A nanobody against a bacterial Smr domain, mutation by mutation

The surface we are looking at belongs to an Smr domain-containing protein from Bacillota. The nanobody covered a patch made mostly of loops, with a short piece of helix at its edge. On one side lay a proline and a phenylalanine, and on the other a stretch rich in charged residues. Every structure and binding outcome here came from a computational prediction, and none was measured in the laboratory.

Here is the target: MVAAVNLEAGMPTVEIALRRLELGLSDARMRHAAAVRLIHGYGSSGRGGAIHDGVHSHLARMKSQGKIREFVPGEEFSPFSQQARNALALCPELSRDRDFARENRGVTLVVL

And here is the starting nanobody: EVQLVESGGGLVQAGGSLRLSCVASGITGRLESMAWYRQPPGNERDWVATIRGDLAAAADSVKGRFTVSRDNAKNTLYLQMNSLEPEDTATYYCWDSRNKIWGQGTLVTVSS

Co-folded model of the target and the binder:
Amino acid sequence: MVAAVNLEAGMPTVEIALRRLELGLSDARMRHAAAVRLIHGYGSSGRGGAIHDGVHSHLARMKSQGKIREFVPGEEFSPFSQQARNALALCPELSRDRDFARENRGVTLVVL
Amino acid sequence: EVQLVESGGGLVQAGGSLRLSCVASGITGRLESMAWYRQPPGNERDWVATIRGDLAAAADSVKGRFTVSRDNAKNTLYLQMNSLEPEDTATYYCWDSRNKIWGQGTLVTVSS
């Protein structure tokens, strides 16, 4: 099961988006989701996707802390990316996900 | 206005072959990553194959039977489908990642 979490509603600050990320991942774990699609957008702020960049930095730290198993930026969510292949090894159903191979910079996939 | 038009679908017996084409028109800039998806009757759209630059990949369910290729001079994406099975029956869609557009689809029916 891939749960969806919207981080961008209401045009939040990066800090608020990251708080939504933490709450959304906690909720997804409680529901026993295998993975999460984070919806954060890209480029609409005029600052080149500050939420996008902040989300990725935060997820990298969470992965190093063992709090998530893997994450894949939407732009790397393709058969040619090692991050995507690592995620598919952990969660094969991601190859059937609606965003697989679409290279959508507005989403990020997280394997819990 | 960018458009993708699929063709080459039709009725074929199991074990047969078809070649699908997807012609892109109204293109500004270079087509980088293009893909084929298919939607079986009553089901969601599934990834079939992707080409990016010189790299190609296909879903496990069609690997070895389907080959994606591209003619950049003609802005045309191809899908060669061999050893067709009834389970390959679907509407096949072309996707362009740069312009984020779908084609209208071409129906492939594989009879037993």

Numbering runs sequentially along each chain, without an antibody scheme, and all mutations were in the binder.

In the starting model, the binder's CDR2 gathered around target F80, using T50, R52, L55 and A57. Binder R52 also formed a salt bridge with target E103, which accepted a hydrogen bond from S33 in CDR1 and lay against S97 in CDR3. Binder W95 and W102 rested on target R102. From the framework, W47 covered target P79, F100 and A101, Y37 hydrogen-bonded to the backbone of target F100, and D46 paired with target R96.

We began with R52L+L55S, which scored far below the starting design. The model could not place this variant with confidence. Leucine cannot replace the arginine's salt bridge to target E103, and serine offers target F80 much less nonpolar surface than leucine did, so either loss could have mattered.

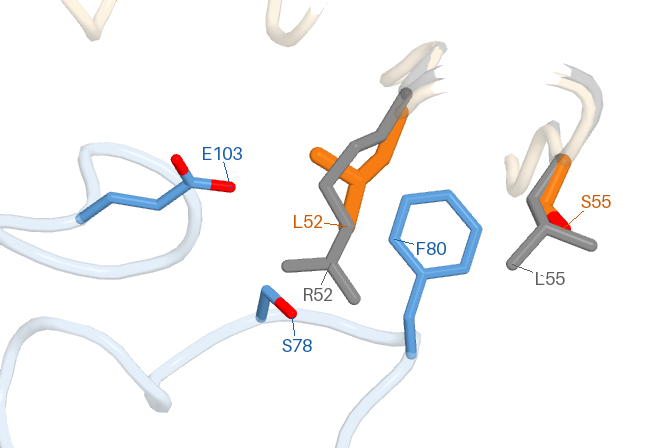
R52L+L55S overlaid on the earlier pose near target S78, F80 and E103, with old side chains gray, new ones orange and target residues blue. In every panel, a dashed line is a polar contact in that particular model; the text goes by what most predictions agree on, which may be fewer bonds.

With S33P+L55I, predicted affinity fell sharply, and again no reliable pose emerged. Proline has no donor for the hydrogen bond that S33 gave target E103. Isoleucine is as greasy as leucine, but it branches closer to the backbone and may have fitted target F80 differently.

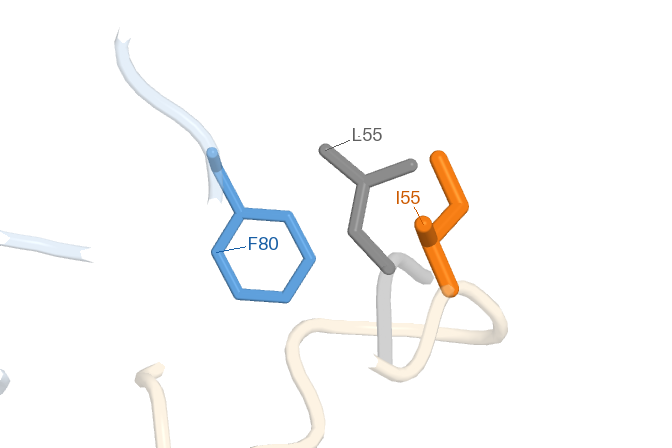
L55I beside target F80.

R52L+S97P came out far behind in the prediction. Both original residues had touched target E103, and the variant's placement was uncertain. Plausibly the glutamate lost its charged partner while proline constrained CDR3.

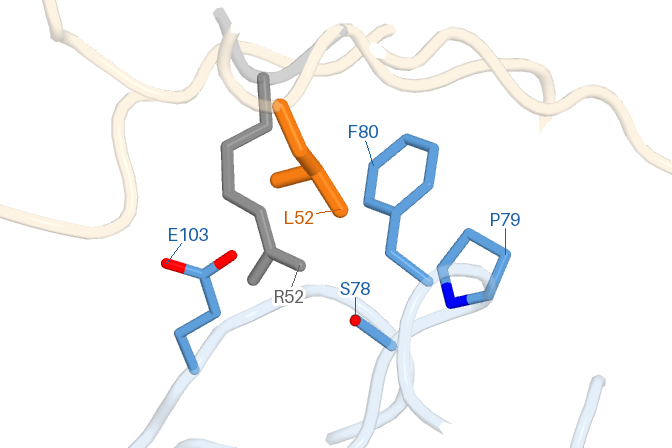
R52L overlaid on the earlier pose, with target S78, P79, F80 and E103.

The next step, A56T+K100R, scored above the starting design. In CDR3, binder K100 had only grazed target E103 and N104, whereas arginine, with its broad, donor-rich tip, hydrogen-bonded to the backbone of target R102. Position 56 in CDR2 just brushed target F80 before and after. The new bond is an attractive explanation, though the mutations were not tested separately. Both were carried forward as the best design so far.

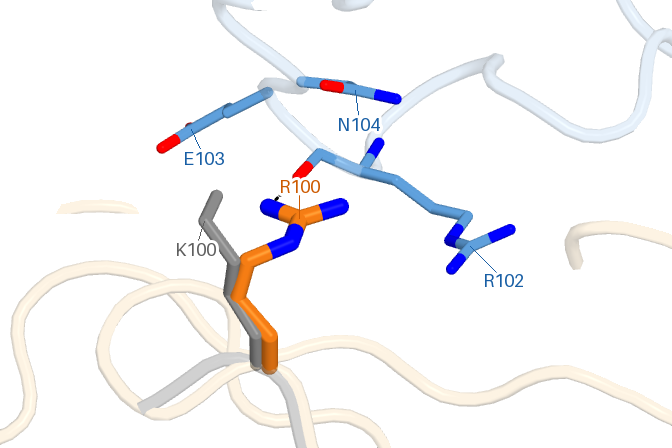
K100R with target R102, E103 and N104.

For S33R+R52N, predicted affinity was much lower than for that design. The pair removed the positive charge from position 52 and put one at 33, in place of a small hydrogen-bonding partner for target E103. No trustworthy pose resulted, suggesting that the charge could not simply be moved this way.

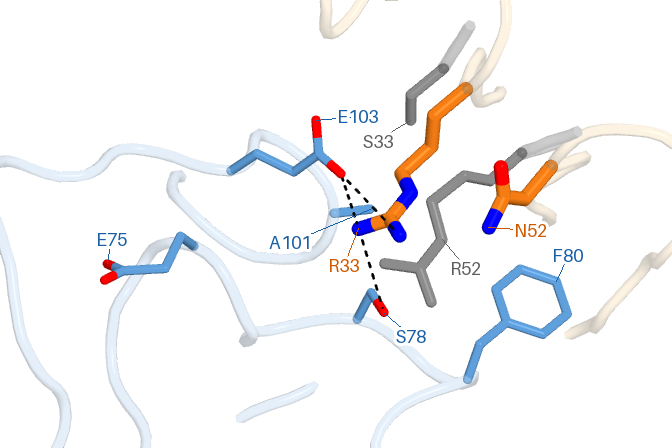
S33R+R52N among target E75, S78, F80, A101 and E103.

T50G+T56S scored below the best design so far. Binder T50 had sat against target F80, but glycine hardly reached the ring, and position 56 stayed marginal. Trimming these side chains probably left the phenylalanine less well enclosed.

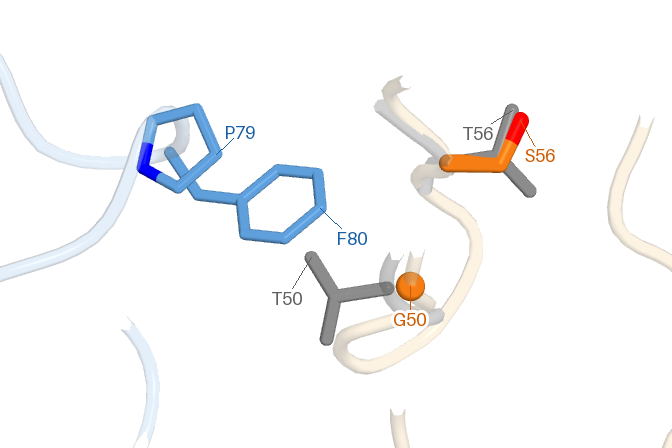
T50G+T56S near target P79 and F80.

Predicted affinity also fell with L55E+T56A. Glutamate still lay against target F80, and alanine skimmed it as threonine had. The contacts thus changed little, although a carboxylate is generally a poorer neighbour for an aromatic face than leucine is.

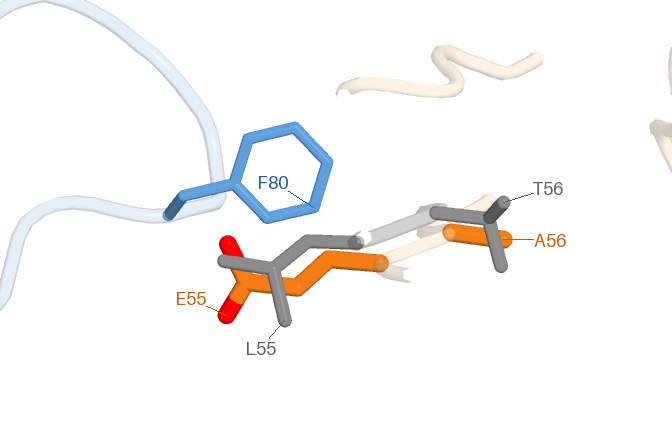
L55E+T56A beside target F80.

T50I+T56A+A57I+S97N came out behind in the prediction. Yet I50 reached target P79 as well as F80, I57 kept touching both, and only A56 drifted out of contact. N97 added a hydrogen bond to the backbone of target A101 and leaned on target R102 as well as E103. Extra contacts did not ensure a gain, perhaps because the isoleucines crowded CDR2.

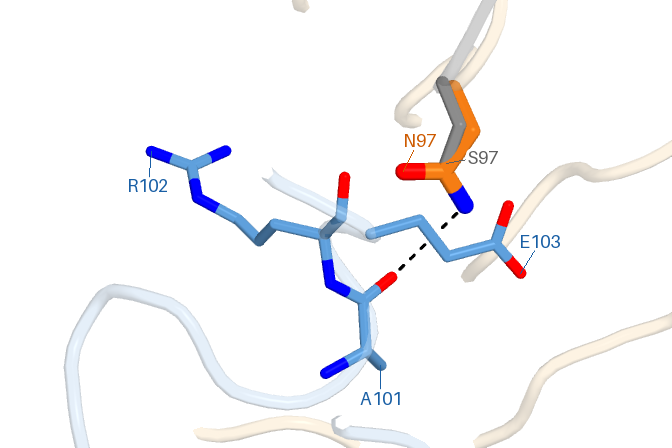
S97N with target A101, R102 and E103.

S33H+T56A+N99R+R100K scored about level with the best design so far, which stayed in place. Histidine kept the hydrogen bond to target E103 and also rested against it. Lysine at 100 bonded to the backbone of target R102 and E103, so arginine was not unique in that role. A56 remained peripheral, and position 99 in CDR3 had no lasting contact either way.

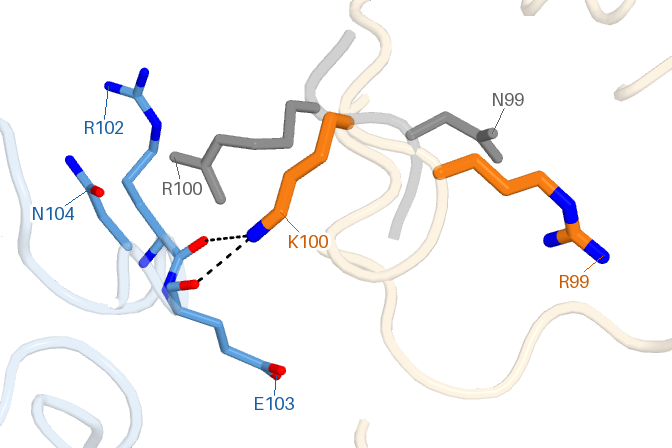
R100K+N99R near target R102, E103 and N104.

With R52K+S97T, predicted affinity rose. Lysine preserved both roles of the arginine, lying along target F80 and pairing with target E103. Threonine touched E103 as serine had, while binder S33 lost its hydrogen bond to it. These contacts do not explain the gain, but they show lysine serving at 52. This became the best design so far.

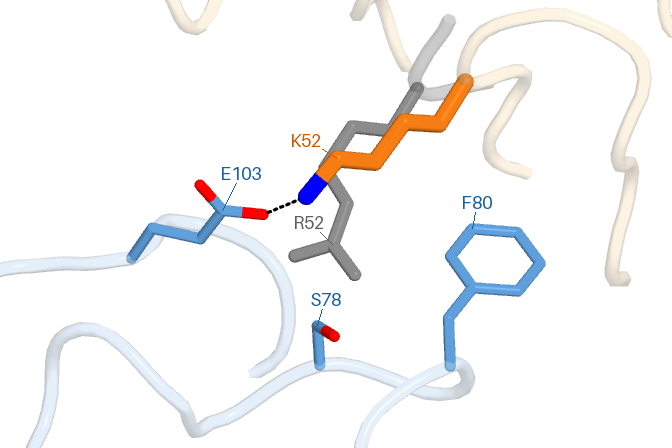
R52K with target S78, F80 and E103.

T56D+R100D scored far below it and could not be positioned confidently. Binder R100 had been bonding to the backbone of target R102 and E103, despite the nearby positive charge of R102. Aspartate might seem a better match for that charge, but its side chain cannot donate those bonds, and it may have repelled E103. The other aspartate put a charge near target F80.

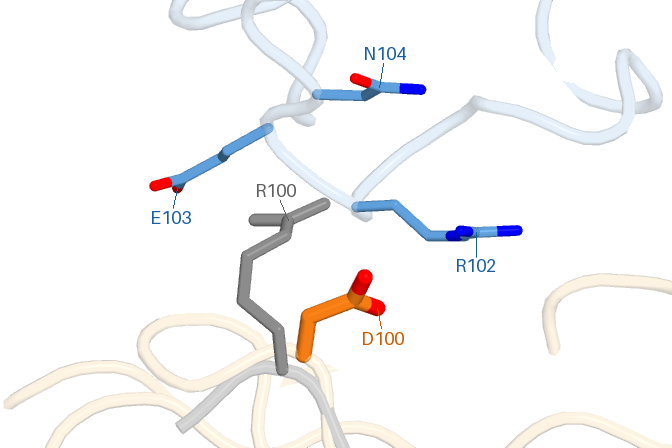
R100D overlaid on the earlier pose, with target R102, E103 and N104.

Next came K52M+L55G+T97D+R100N, and predicted affinity fell steeply. It removed the salt-bridging lysine, took a side chain away from target F80, put an acid where threonine had touched target E103, and shortened the donor at 100. With no dependable pose, the blame cannot be divided.

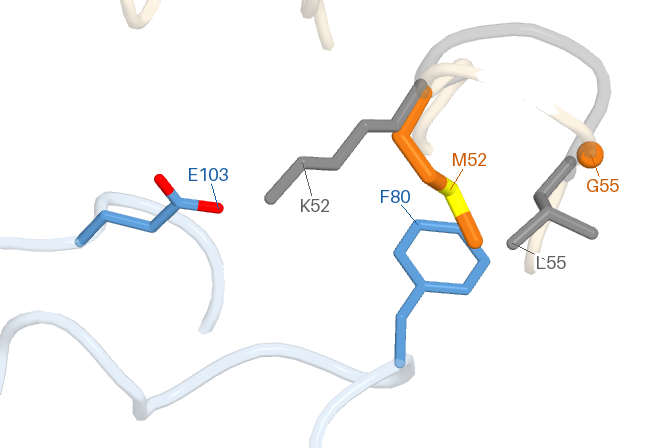
K52M+L55G overlaid on the earlier pose, with target F80 and E103.

T50I+T56V came out well behind in the prediction. Isoleucine again added target P79 to its contact with F80, and valine stayed at the fringe. Elsewhere, binder Y37 lost its bond to the backbone of target F100, and binder W47 lost target A101. Binder T97 moved from target E103 to A101, and binder R100 settled against target R102. Added bulk may have disturbed the framework's seating.

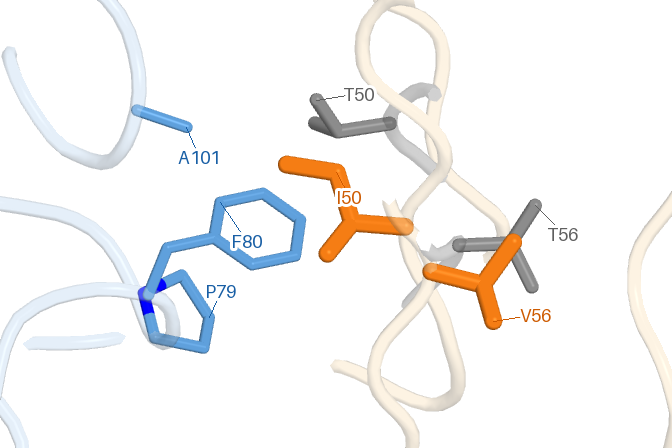
T50I+T56V near target P79, F80 and A101.

Predicted affinity was far lower for K52N+R100D, whose pose was unresolved. Two positive side chains near target E103, one forming the salt bridge and one bonding to the backbone, gave way to a short amide and an acid. That presumably suited the glutamate poorly.

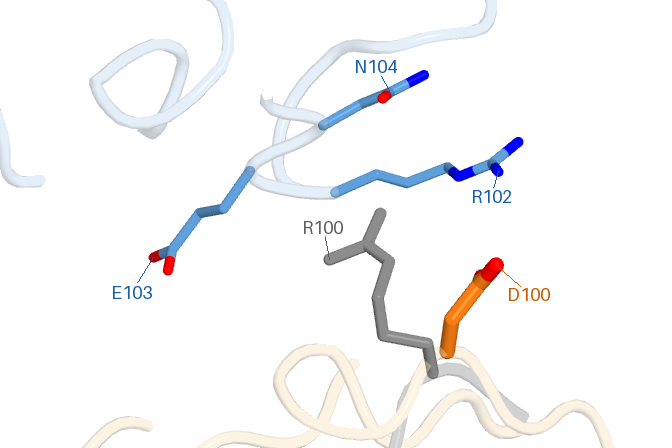
R100D overlaid on the earlier pose beside target R102, E103 and N104.

T50V+W95K scored far below the best design so far. Valine touched target P79 and F80. In CDR3, tryptophan had offered target R102 a broad aromatic face, while lysine, sharing the arginine's charge, left it and only glanced off target R98. Binder Y37 switched its backbone bond from target F100 to S95, and binder W47 lost target A101. Binder E44 paired with target R96, and binder T97 left target E103 to bond with the backbone of A101, but the rearrangement apparently did not compensate.

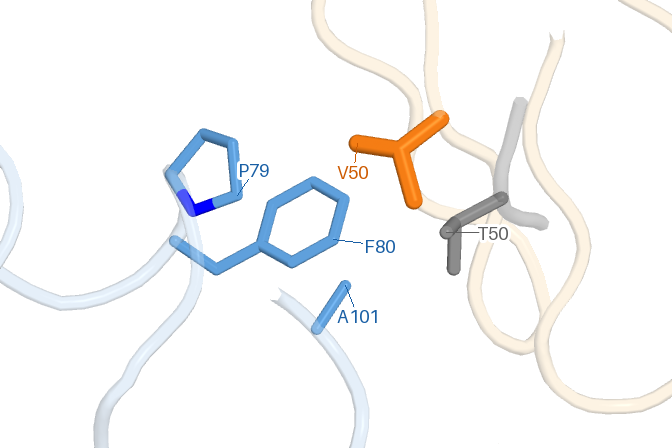
T50V with target P79, F80 and A101.

L55Y+A57Q brought a large fall in predicted affinity. Tyrosine still met target F80, and glutamine still met target P79 and F80. The contacts offer no clear reason, though both replacements are larger and more polar, and may have fitted this nonpolar spot badly.

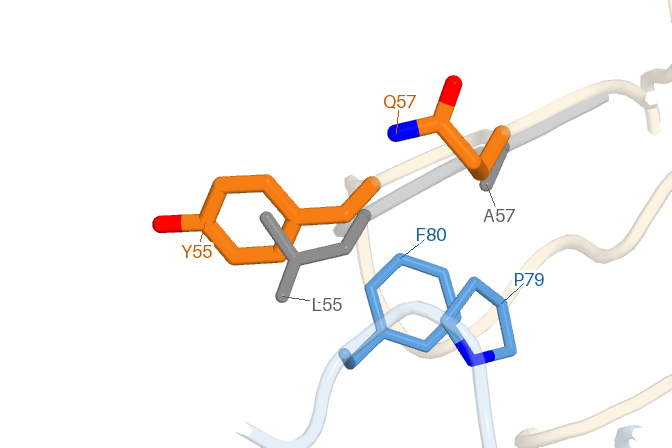
A57Q+L55Y beside target P79 and F80.

T56L+W95Y finished far behind in the prediction, without a convincing pose. Tyrosine kept an aromatic ring for target R102, but a smaller one than tryptophan's, while leucine added bulk at the edge of target F80. Either might have been responsible.

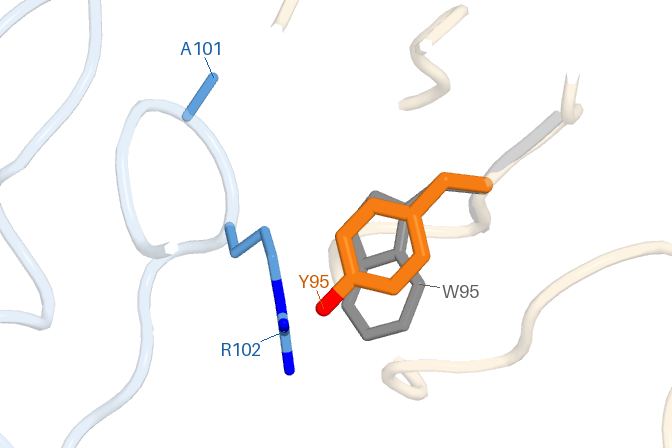
W95Y overlaid on the earlier pose, with target A101 and R102.

For S33N+L55M+T97N+N99R, predicted affinity was higher. Asparagine at 33 restored the hydrogen bond to target E103, and flexible, nonpolar methionine kept the contact with target F80. N97 traded threonine's contact with E103 for a hydrogen bond to the backbone of target A101 and contact with target R102. R99 made no persistent contact. The new bonds may have helped, but the gain belongs to the set, which was carried forward whole.

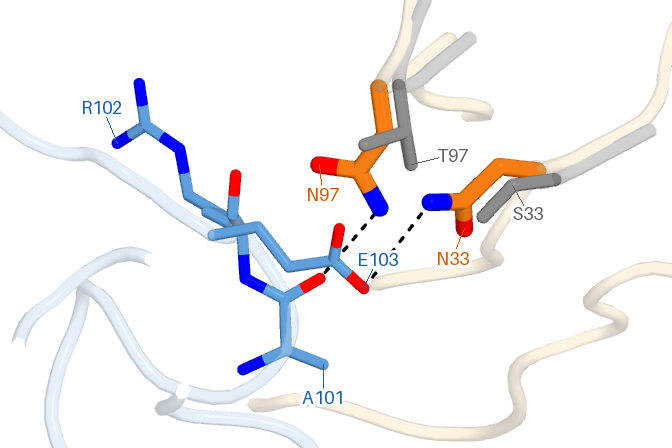
T97N+S33N with target A101, R102 and E103.

N33G+T50V+K52N+R100G scored far below that design. The hydrogen bond from 33 and the salt bridge from 52 to target E103 both disappeared, and G100 lost hold of the target. The pose shifted: V50 touched target P79 and F80, N52 and N97 lay against F80, and G33 grazed it. Binder Y37 lost target F100 and R102, and binder W47 lost target A101. Packing around the phenylalanine seemed unable to replace the polar anchors.

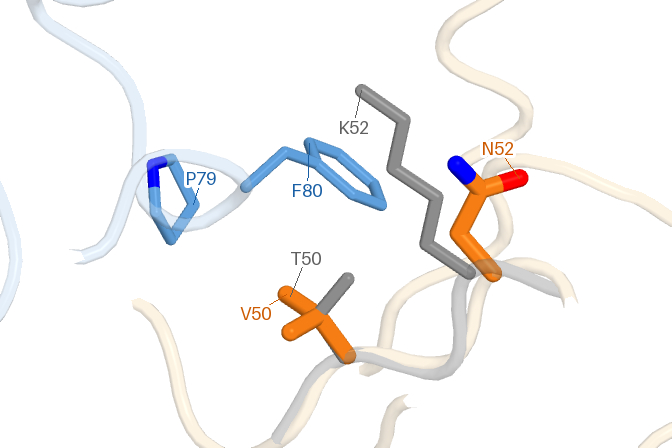
T50V+K52N near target P79 and F80, with the old binder overlaid on the new pose.

The best design overall therefore carried S33N+R52K+L55M+A56T+S97N+N99R+K100R. It scored far above the start, with a moderately confident predicted interface.

Here is its sequence: EVQLVESGGGLVQAGGSLRLSCVASGITGRLENMAWYRQPPGNERDWVATIKGDMTAAADSVKGRFTVSRDNAKNTLYLQMNSLEPEDTATYYCWDNRRRIWGQGTLVTVSS

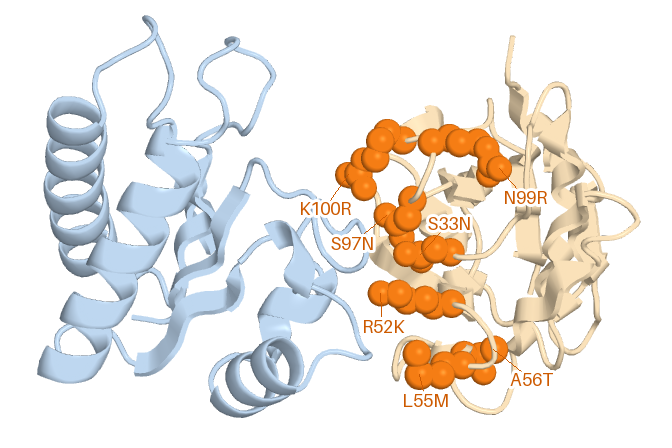
The final complex, with the target pale blue, the binder pale orange and side chains that differ from the start as orange spheres.

So what does this target want? Mutations always came in groups, so these preferences are inferences. At target E103, the predictions favor a long positive side chain at binder position 52, lysine or arginine, supported by a hydrogen-bonding residue such as asparagine at 33. Along the backbone of target A101 to E103, they favor donors: arginine or lysine at 100 and, in the best design, asparagine at 97. Target R102 was best served by tryptophan at binder 95, alongside the unchanged binder W102.

Around target P79 and F80, the predictions favor a modest fit, with threonine at 50, leucine or methionine at 55, alanine at 57, and threonine at the peripheral 56. Binder Y37, D46 and W47 were never mutated, but they held the framework against the target in the best model.

The predictions argue against removing the positive charge at 52 or 100, replacing binder W95, putting acids or prolines at the contact positions tried, and enlarging 50 or 57. Above all, they favor keeping the polar anchors and framework seating intact over simply adding contacts.